Designing a minibinder for McbR

The target is the HTH-type transcriptional regulator McbR from Kluyvera.

Target sequence: MVTREIAASQGISITPVREALLRLVSSGALQAAPAQAFMVPVLTHSGYREISQIRKNLEGMATATASAKVTPEEIGELNALSTLFHEAKVAGDITQMLKANYQFRFKIYACAEMPTLMTMIEQLWVRRAPAFIIYIRTL

Starting binder sequence: LEDLENIDDLDKLSDDELEKKIEKIFDYVYNPEKVKKMTSSEIDQVKQAFYLIDDILFARDFNQ

A model of the two together, with the target as the first chain:
């Protein structure tokens, strides 16, 4: 009787959720807590400023690299996103403004073709805000 | 909170004024007694204000 096969089968229903939560912990989006719980880390105002300074450097690098590589087709797509942002601003649609800005900026960063840098930028983008939900409980 | 609802007014504020609003948001969100009194709609307004201010500050620094 092979005990490794039994342990592997026991992980199927819970393991994907736990692994997703642990990946969020390794990225800094969650923090492990006692009693198999997870929490969103408390971001101080000084922590926000630190993250913002790092973002400026990383996003600046991606933008500078992208500017040398962007194609006319990609410029057209960026112009369309800029139009969506402007239309949302005129309409007062804040949700669409935020979405269009995100899509515009990350479109630029993708043009740099630097996947490791992109991963870092995405992690900091998630972490830049104070926690409006403090505690996630796992089973 | 009312100060955070007007997009055009936010664009007119200086970097220092926007940074002070960010600091107030952090102080407010981490005060349990104030958050306890907030409606779900008010919490969403504070979230949107934070992201708008952050986007404005970042765009100003980046475009210089």
């Amino acid at each position: 009787m092979v005990t490794r096969e039994i342990a592997a089968s026991q992980g199927i229903s819970i393991t994907p959720v736990r692994e997703a939560l642990l990946r969020l912990v390794s990225s800094g989006a969650l923090q492990a807590a006692p009693a198999q719980a997870f929490m969103v880390p408390v971001l101080t105002h000084s922590g926000y400023r630190e993250i913002s300074q790092i973002r400026k450097n990383l996003e600046g690098m991606a933008t500078a690299t992208a500017s040398a590589k962007v194609t006319p087709e990609e410029i057209g797509e960026l112009n369309a996103l800029s139009t969506l942002f402007h239309e949302a601003k005129v309409a007062g649609d804040i949700t669409q403004m935020l979405k269009a800005n995100y899509q515009f900026r990350f479109k630029i960063y993708a043009c740099a073709e630097m996947p490791t840098l992109m991963t870092m930028i995405e992690q900091l983008w998630v972490r830049r805000a104070p926690a409006f939900i403090i505690y996630i409980r796992t089973l | 909170l009312e100060d955070l609802e007007n997009i055009d007014d936010l664009d007119k504020l200086s970097d220092d004024e926007l940074e002070k609003k960010i600091e107030k948001i952090f102080d407010y969100v981490y005060n349990p007694e104030k958050v306890k009194k907030m409606t779900s709609s008010e919490i969403d307004q504070v979230k949107q204000a934070f992201y708008l201010i952050d986007d404005i500050l970042f765009a100003r620094d980046f475009n210089q």

All structures and binding outcomes here are computer predictions, reflecting a model's view of the interface rather than any measurement.

Q: In binder helix 1, Asp8 grazes target Lys89. In helix 4, Leu52 rests on target Ile94 and Leu98, while Asp54 hydrogen-bonds to target Tyr48 and forms salt bridges with Arg55 and Arg128. What do Asp8Gln, Leu52Val and Asp54Glu do?

A: Computed binding holds level, so the starting design remains the incumbent, the best so far. Gln8 meets target Gly92, and Val52 touches target Met97 and Leu98. Glu54 loses the hydrogen bond but keeps both salt bridges, which may be why the longer acid is tolerated.

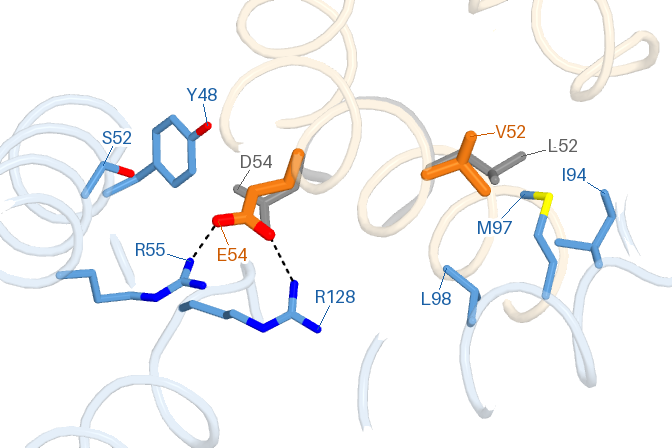
Asp54Glu and Leu52Val, with old side chains gray and new ones orange, beside target residues in blue, including Arg55, Leu98 and Arg128. In every panel, a dashed line is a polar contact in that particular model; the text follows the consensus of the predictions, so the two can differ.

Q: Binder Tyr30, in helix 2, lies against target Val42 and Pro130 and hydrogen-bonds to the backbone of Leu43 and Ala131. How does Tyr30Ile fare?

A: It ranks about the same and is not kept. Ile30 only brushes target Thr44, suggesting that the tyrosine's contacts are dispensable.

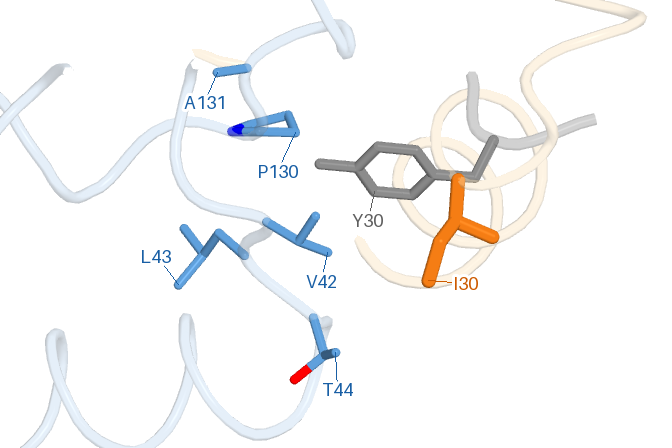
Tyr30Ile near target Val42, Leu43, Thr44 and Pro130.

Q: Binder Asp11, in helix 1, pairs with target Lys89. In helix 4, Phe50 sits among target Tyr48, Arg128, Ala129 and Pro130, and Leu52 on target Ile94 and Leu98. What follows from Asp11Asn, Phe50Met and Leu52Met?

A: The candidate is a poorer predicted binder and cannot be placed reliably, so its contacts are unknown. Losing a charge or a well-surrounded ring could be responsible, but the mutations cannot be separated.

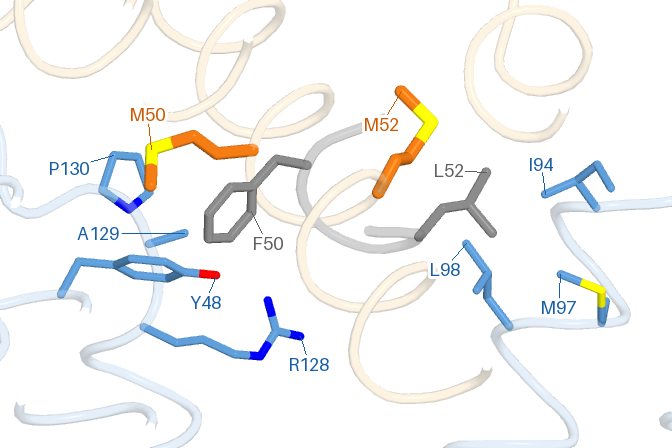
Phe50Met and Leu52Met with target Tyr48, Ile94, Leu98 and Pro130.

Q: Binder Asp8 makes only glancing contact with target Lys89. What about lengthening it with Asp8Glu?

A: Predicted binding is essentially unchanged, and the incumbent stays. Glu8 skims target Gly92, while binder Leu52 loses target Leu98. Position 8 seems too peripheral to matter much.

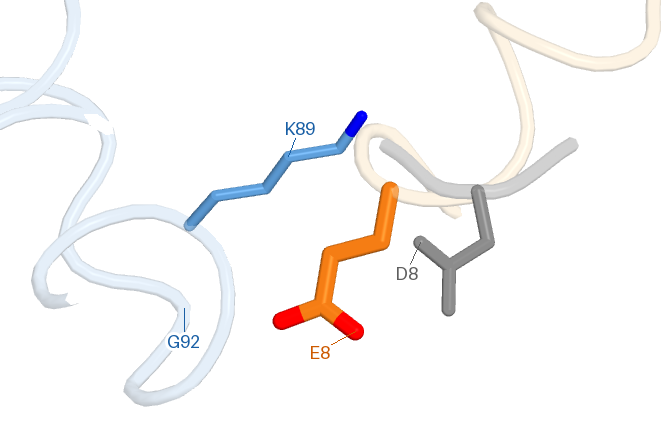
Asp8Glu beside target Lys89 and Gly92.

Q: Binder Lys47, in helix 4, just reaches target Phe132. What happens with Lys47Ala?

A: The ranking hardly moves, and lysine stays. Ala47 grazes target Ile133, which binder Val29 now also contacts. The long, charged side chain apparently contributes little here.

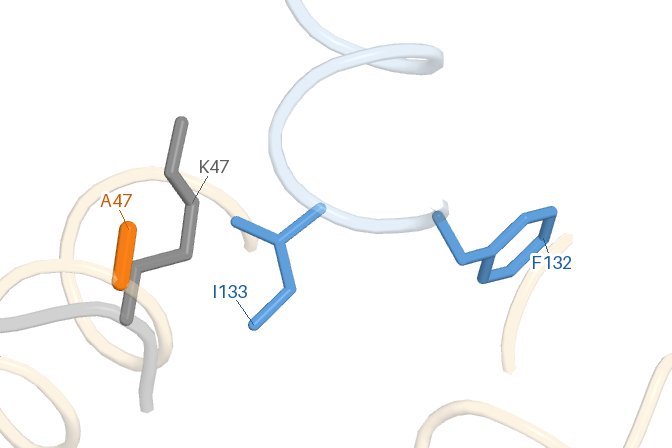
Lys47Ala beside target Phe132 and Ile133.

Q: Binder Tyr30 contacts target Val42, Leu43, Pro130 and Ala131. In helix 4, Ser40 has no stable partner, and Tyr51 lies on target Leu98, Arg128 and Ala129. How do Tyr30Arg, Ser40Pro and Tyr51Phe fare?

A: The modelled interface improves, and this candidate becomes the incumbent. Phe51 keeps the tyrosine's partners and adds target Ile133, while Arg30 and Pro40 make no lasting contact. A ring without a hydroxyl may suit this largely nonpolar patch, though the other mutations could act indirectly, for example through proline stiffening the backbone.

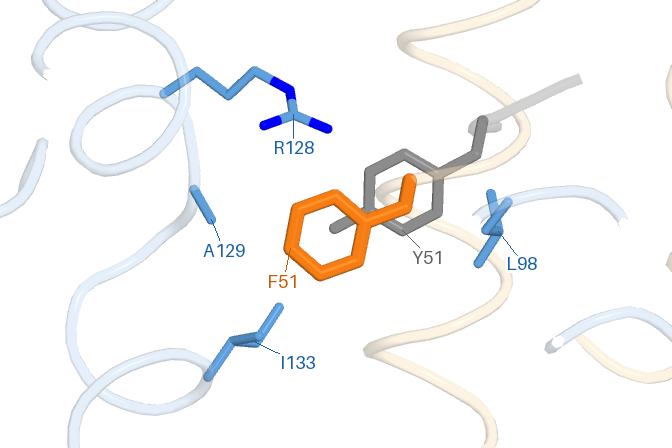
Tyr51Phe among target Leu98, Arg128, Ala129 and Ile133.

Q: Binder Asp11 pairs with target Lys89, Ile22 in helix 2 touches target Tyr48, and Phe50 contacts target Tyr48, Arg128, Ala129, Pro130 and now Ile133. What do Asp11Glu, Ile22Met and Phe50Tyr do?

A: Computed binding goes down. Glu11 and Met22 keep their predecessors' partners, while Tyr50 hydrogen-bonds to the target's Arg128 backbone and loses Ile133. The new bond may not repay the cost of placing a polar hydroxyl in this pocket.

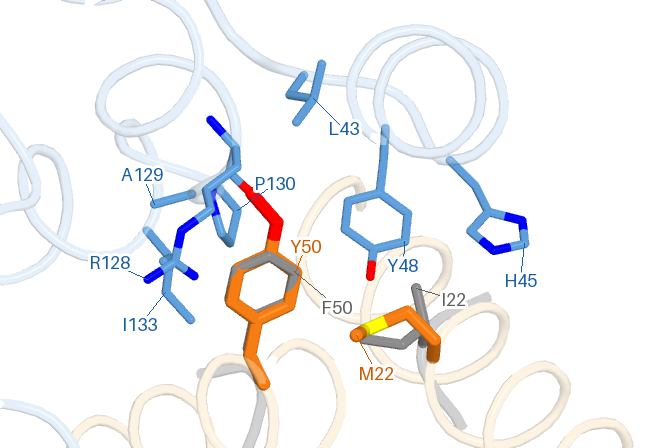
Phe50Tyr and Ile22Met near target Tyr48, Arg128 and Ile133.

Q: Binder Glu19, in helix 2, hydrogen-bonds to target His45, Phe50 fills the same pocket, and Ala59 in helix 4 brushes target Arg105. What about Glu19Asp, Phe50Tyr and Ala59Ser?

A: This candidate ranks lower. Asp19 adds a salt bridge to target Arg49, and Ser59 a hydrogen bond to target Arg105. Tyr50 again bonds to the target's Arg128 backbone, now losing both Pro130 and Ile133. Suspicion falls on the shared tyrosine, although neither candidate isolates it.

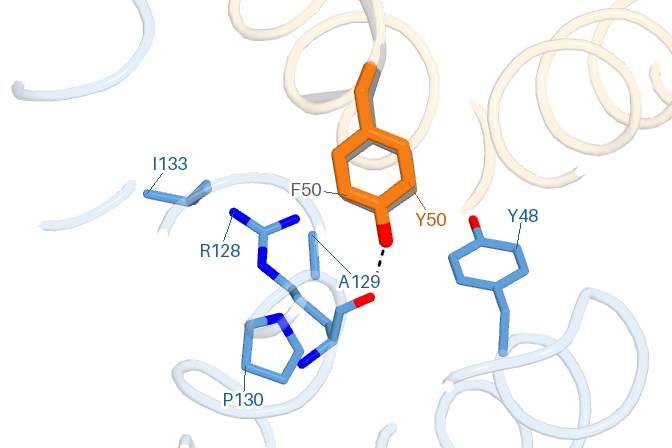
Phe50Tyr among target Tyr48, Arg128, Pro130 and Ile133.

Q: Binder Glu19 bonds to target His45, Lys47 now touches target Ile133 and the like-charged Arg137, and Phe62 in helix 4 covers target Glu59 and Gly60. What comes of Glu19Asp, Lys47Gln and Phe62Leu?

A: The modelled interface deteriorates. Asp19 again adds target Arg49, Gln47 keeps target Ile133, and Leu62 only skims target Thr63 and Arg105. Elsewhere, binder Val46, Phe51 and Leu52 lose nonpolar contacts while Ile7 and Ile43 gain some. Such scattered changes point to no single cause.

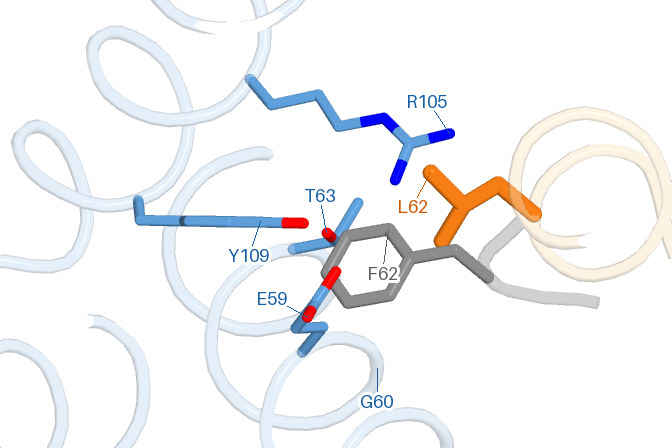
Phe62Leu near target Glu59, Gly60, Thr63 and Arg105.

Q: In binder helix 2, Glu23 touches target His45, and Phe26 nestles among target Leu43, Thr44, His45, Tyr48 and Pro130. Binder Pro40 has no regular partner. How do Glu23Asp, Phe26Tyr and Pro40Asp fare?

A: The result is a poorer predicted binder, with no dependable placement on the target. The enclosed site around binder Phe26 may not accommodate a hydroxyl, but without contacts this is conjecture.

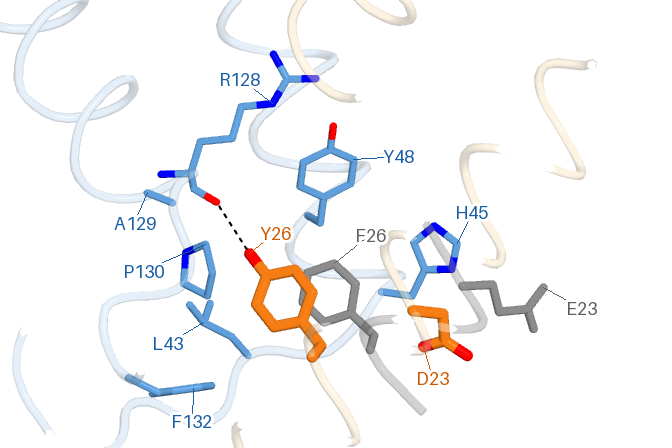
Phe26Tyr and Glu23Asp with target Leu43, His45, Tyr48 and Pro130.

Q: In binder helix 4, Leu57 grazes target Tyr48, Phe58 spans target Arg55, Lys56, Glu59 and Arg105, and Ala59 brushes that same Arg105. What do Leu57Val, Phe58Leu and Ala59Gln do?

A: Computed binding drops. Val57 has no stable contact, Leu58 keeps only target Arg55 and Lys56, and Gln59 hydrogen-bonds to target Arg105. Binder Glu19 gains a salt bridge to target Arg49, while binder Val29 loses target Pro130. The combined loss of packing may outweigh the polar gains.

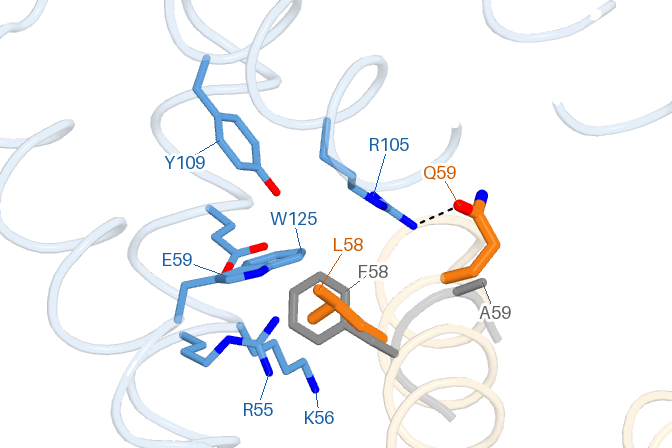
Phe58Leu and Ala59Gln near target Arg55, Lys56, Glu59 and Arg105.

Q: Binder Ile22 touches target Tyr48, Phe58 spans target Arg55, Lys56, Glu59 and Arg105, and Asp61 in helix 4 forms a salt bridge with target Lys56. What about Ile22Met, Phe58Met and Asp61Tyr?

A: This is a better predicted binder, and all three mutations carry forward. Met22 adds target His45, and Met58 keeps only target Arg55 and Lys56, as leucine did. Tyr61 gives up the salt bridge but lies against target Lys56, now joined by binder Phe62. Covering that lysine's hydrocarbon stem may be worth more than pairing its charge, though no mutation is isolated.

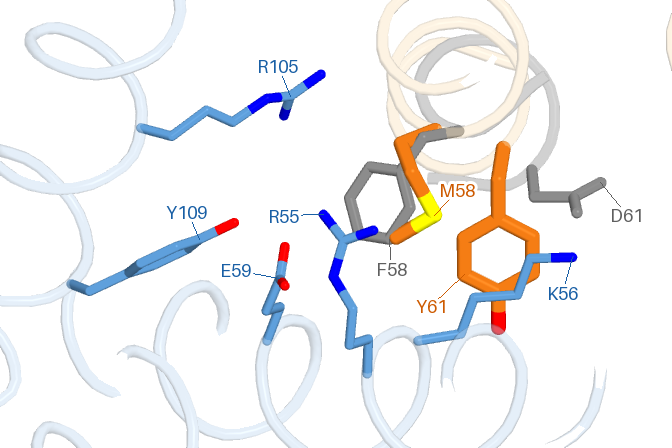
Phe58Met and Asp61Tyr near target Arg55, Lys56 and Glu59.

Q: Binder Pro40 now lightly touches target Arg137. What does Pro40Asp do alone?

A: The candidate ranks level with the incumbent, so proline stays. Asp40 merely brushes the arginine without forming a salt bridge, which probably explains why its charge adds nothing.

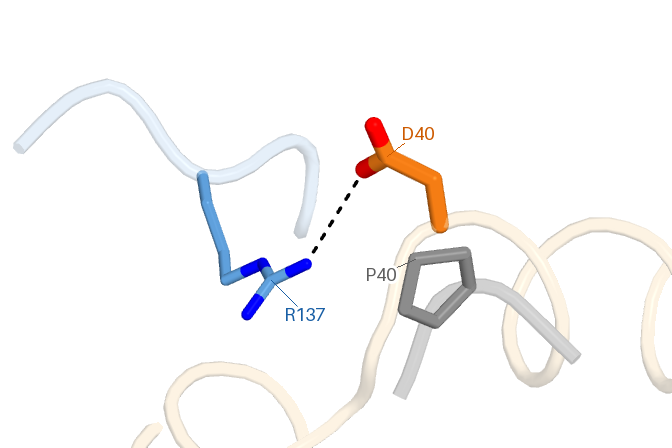
Pro40Asp beside target Arg137.

Q: Binder Glu19 and Glu23 both contact target His45, and Phe26 sits among target Leu43, Thr44, His45, Tyr48 and Pro130. How do Glu19Asp, Glu23Leu and Phe26Ile fare?

A: The modelled interface worsens. Binder Leu23 and Asp27 engage target His45, but binder Asp19 and Met22 let go of it. Ile26 no longer reaches target Pro130, and binder Asp54 loses target Tyr48. A smaller, branched side chain may fail to span the site as phenylalanine does, although Glu19Asp also recurs in lower-ranked candidates.

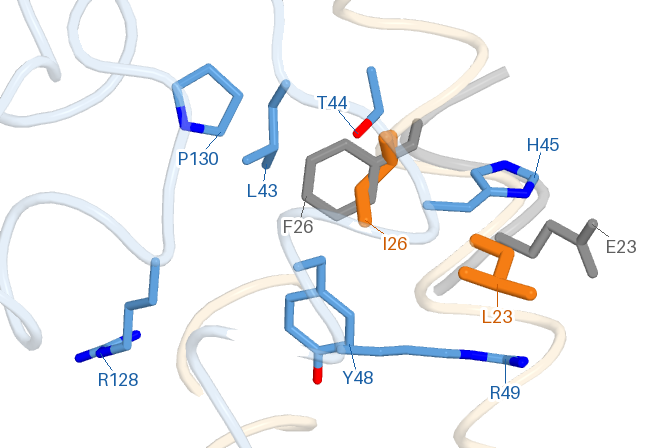
Phe26Ile and Glu23Leu near target His45, Tyr48 and Pro130.

Q: With binder Pro40 just within reach of target Arg137, what does a longer acid, Pro40Glu, do?

A: Computed binding stays about the same, and the incumbent stands. Glu40 finds no steady partner, suggesting that this position lies outside the working interface.

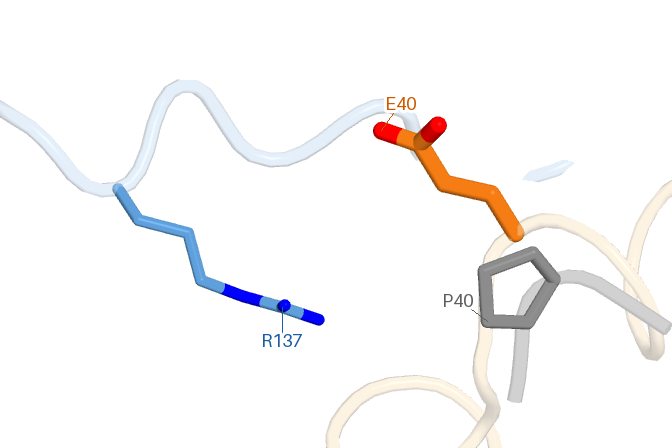
Pro40Glu near target Arg137.

Q: Binder Phe62 now rests against target Lys56, Glu59 and Gly60. What happens with Phe62Leu alone?

A: Computed binding goes up, giving a new incumbent. Leu62 contacts target Glu59 and Arg105, while binder Met22 loses target His45. Leucine may fit better against the stems of those charged side chains. The same mutation sat more loosely in an earlier, lower-ranked candidate, so either its companions there were costly or it depends on binder Met58 and Tyr61.

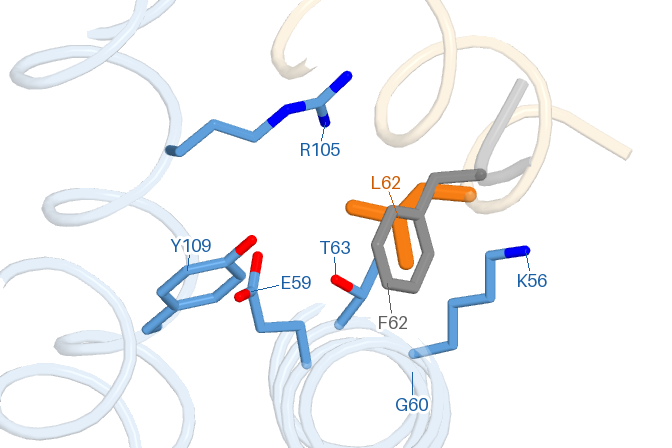
Phe62Leu among target Lys56, Glu59, Gly60 and Arg105.

Q: In binder helix 4, Lys47 lies on target Phe132 and Ile133, Asp55 hydrogen-bonds to target Asn101, and Ala59 grazes target Arg105. What comes of Lys47Gln, Asp55Tyr and Ala59Ser?

A: The candidate ranks higher, and all three are kept. Tyr55 settles against target Phe85, Leu98 and Asn101, while Gln47 only skims target Ile133 and Ser59 has no stable partner. Elsewhere, binder Arg30 gains a hydrogen bond to the target's Leu43 backbone, binder Asp11 loses its salt bridge, and binder Phe51 loses target Ile133. The new ring's nonpolar contacts are the likeliest explanation, though Asp55Tyr is not tested alone.

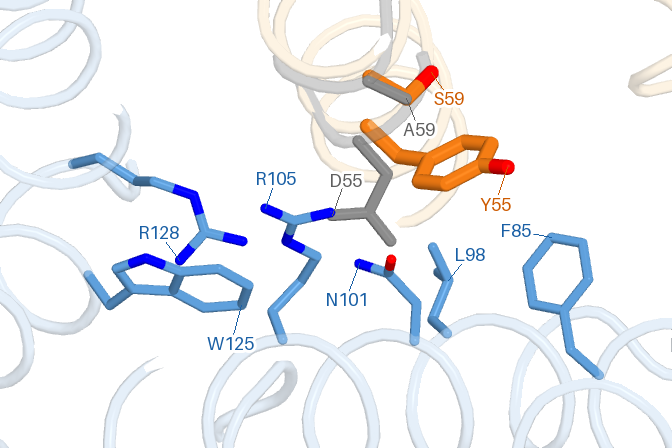
Asp55Tyr and Ala59Ser near target Phe85, Leu98, Asn101 and Arg105.

This candidate is the best overall and a far better predicted binder than the start. It carries Ile22Met, Tyr30Arg, Ser40Pro, Lys47Gln, Tyr51Phe, Asp55Tyr, Phe58Met, Ala59Ser, Asp61Tyr and Phe62Leu.

Final binder sequence: LEDLENIDDLDKLSDDELEKKMEKIFDYVRNPEKVKKMTPSEIDQVQQAFFLIDYILMSRYLNQ

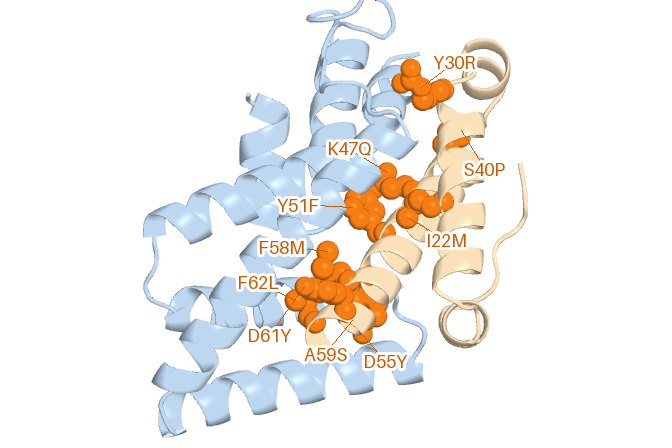
The final complex, with the target pale blue, the binder pale orange and the mutated side chains as orange spheres.

Against McbR, the predictions favor a largely nonpolar face on binder helices 2 and 4. Binder Phe26 and Phe50 both contact target Tyr48 and Pro130, and an acid at binder position 54 pairs with target Arg55 and Arg128. Around this core, they favor aromatic rings at binder positions 51 and 55 beside target Leu98, methionine at 58 and tyrosine at 61 against target Lys56, and leucine at 62 against target Glu59 and Arg105. Only the leucine's benefit is shown by a single mutation.

The predictions argue against replacing binder Phe26 or Phe50, even with tyrosine, and against shortening Glu19, although that evidence comes from combined mutations. The changes tried alone at binder positions 8, 30, 40 and 47 make little difference, and extra hydrogen bonds or salt bridges do not appear worth a loss of close packing.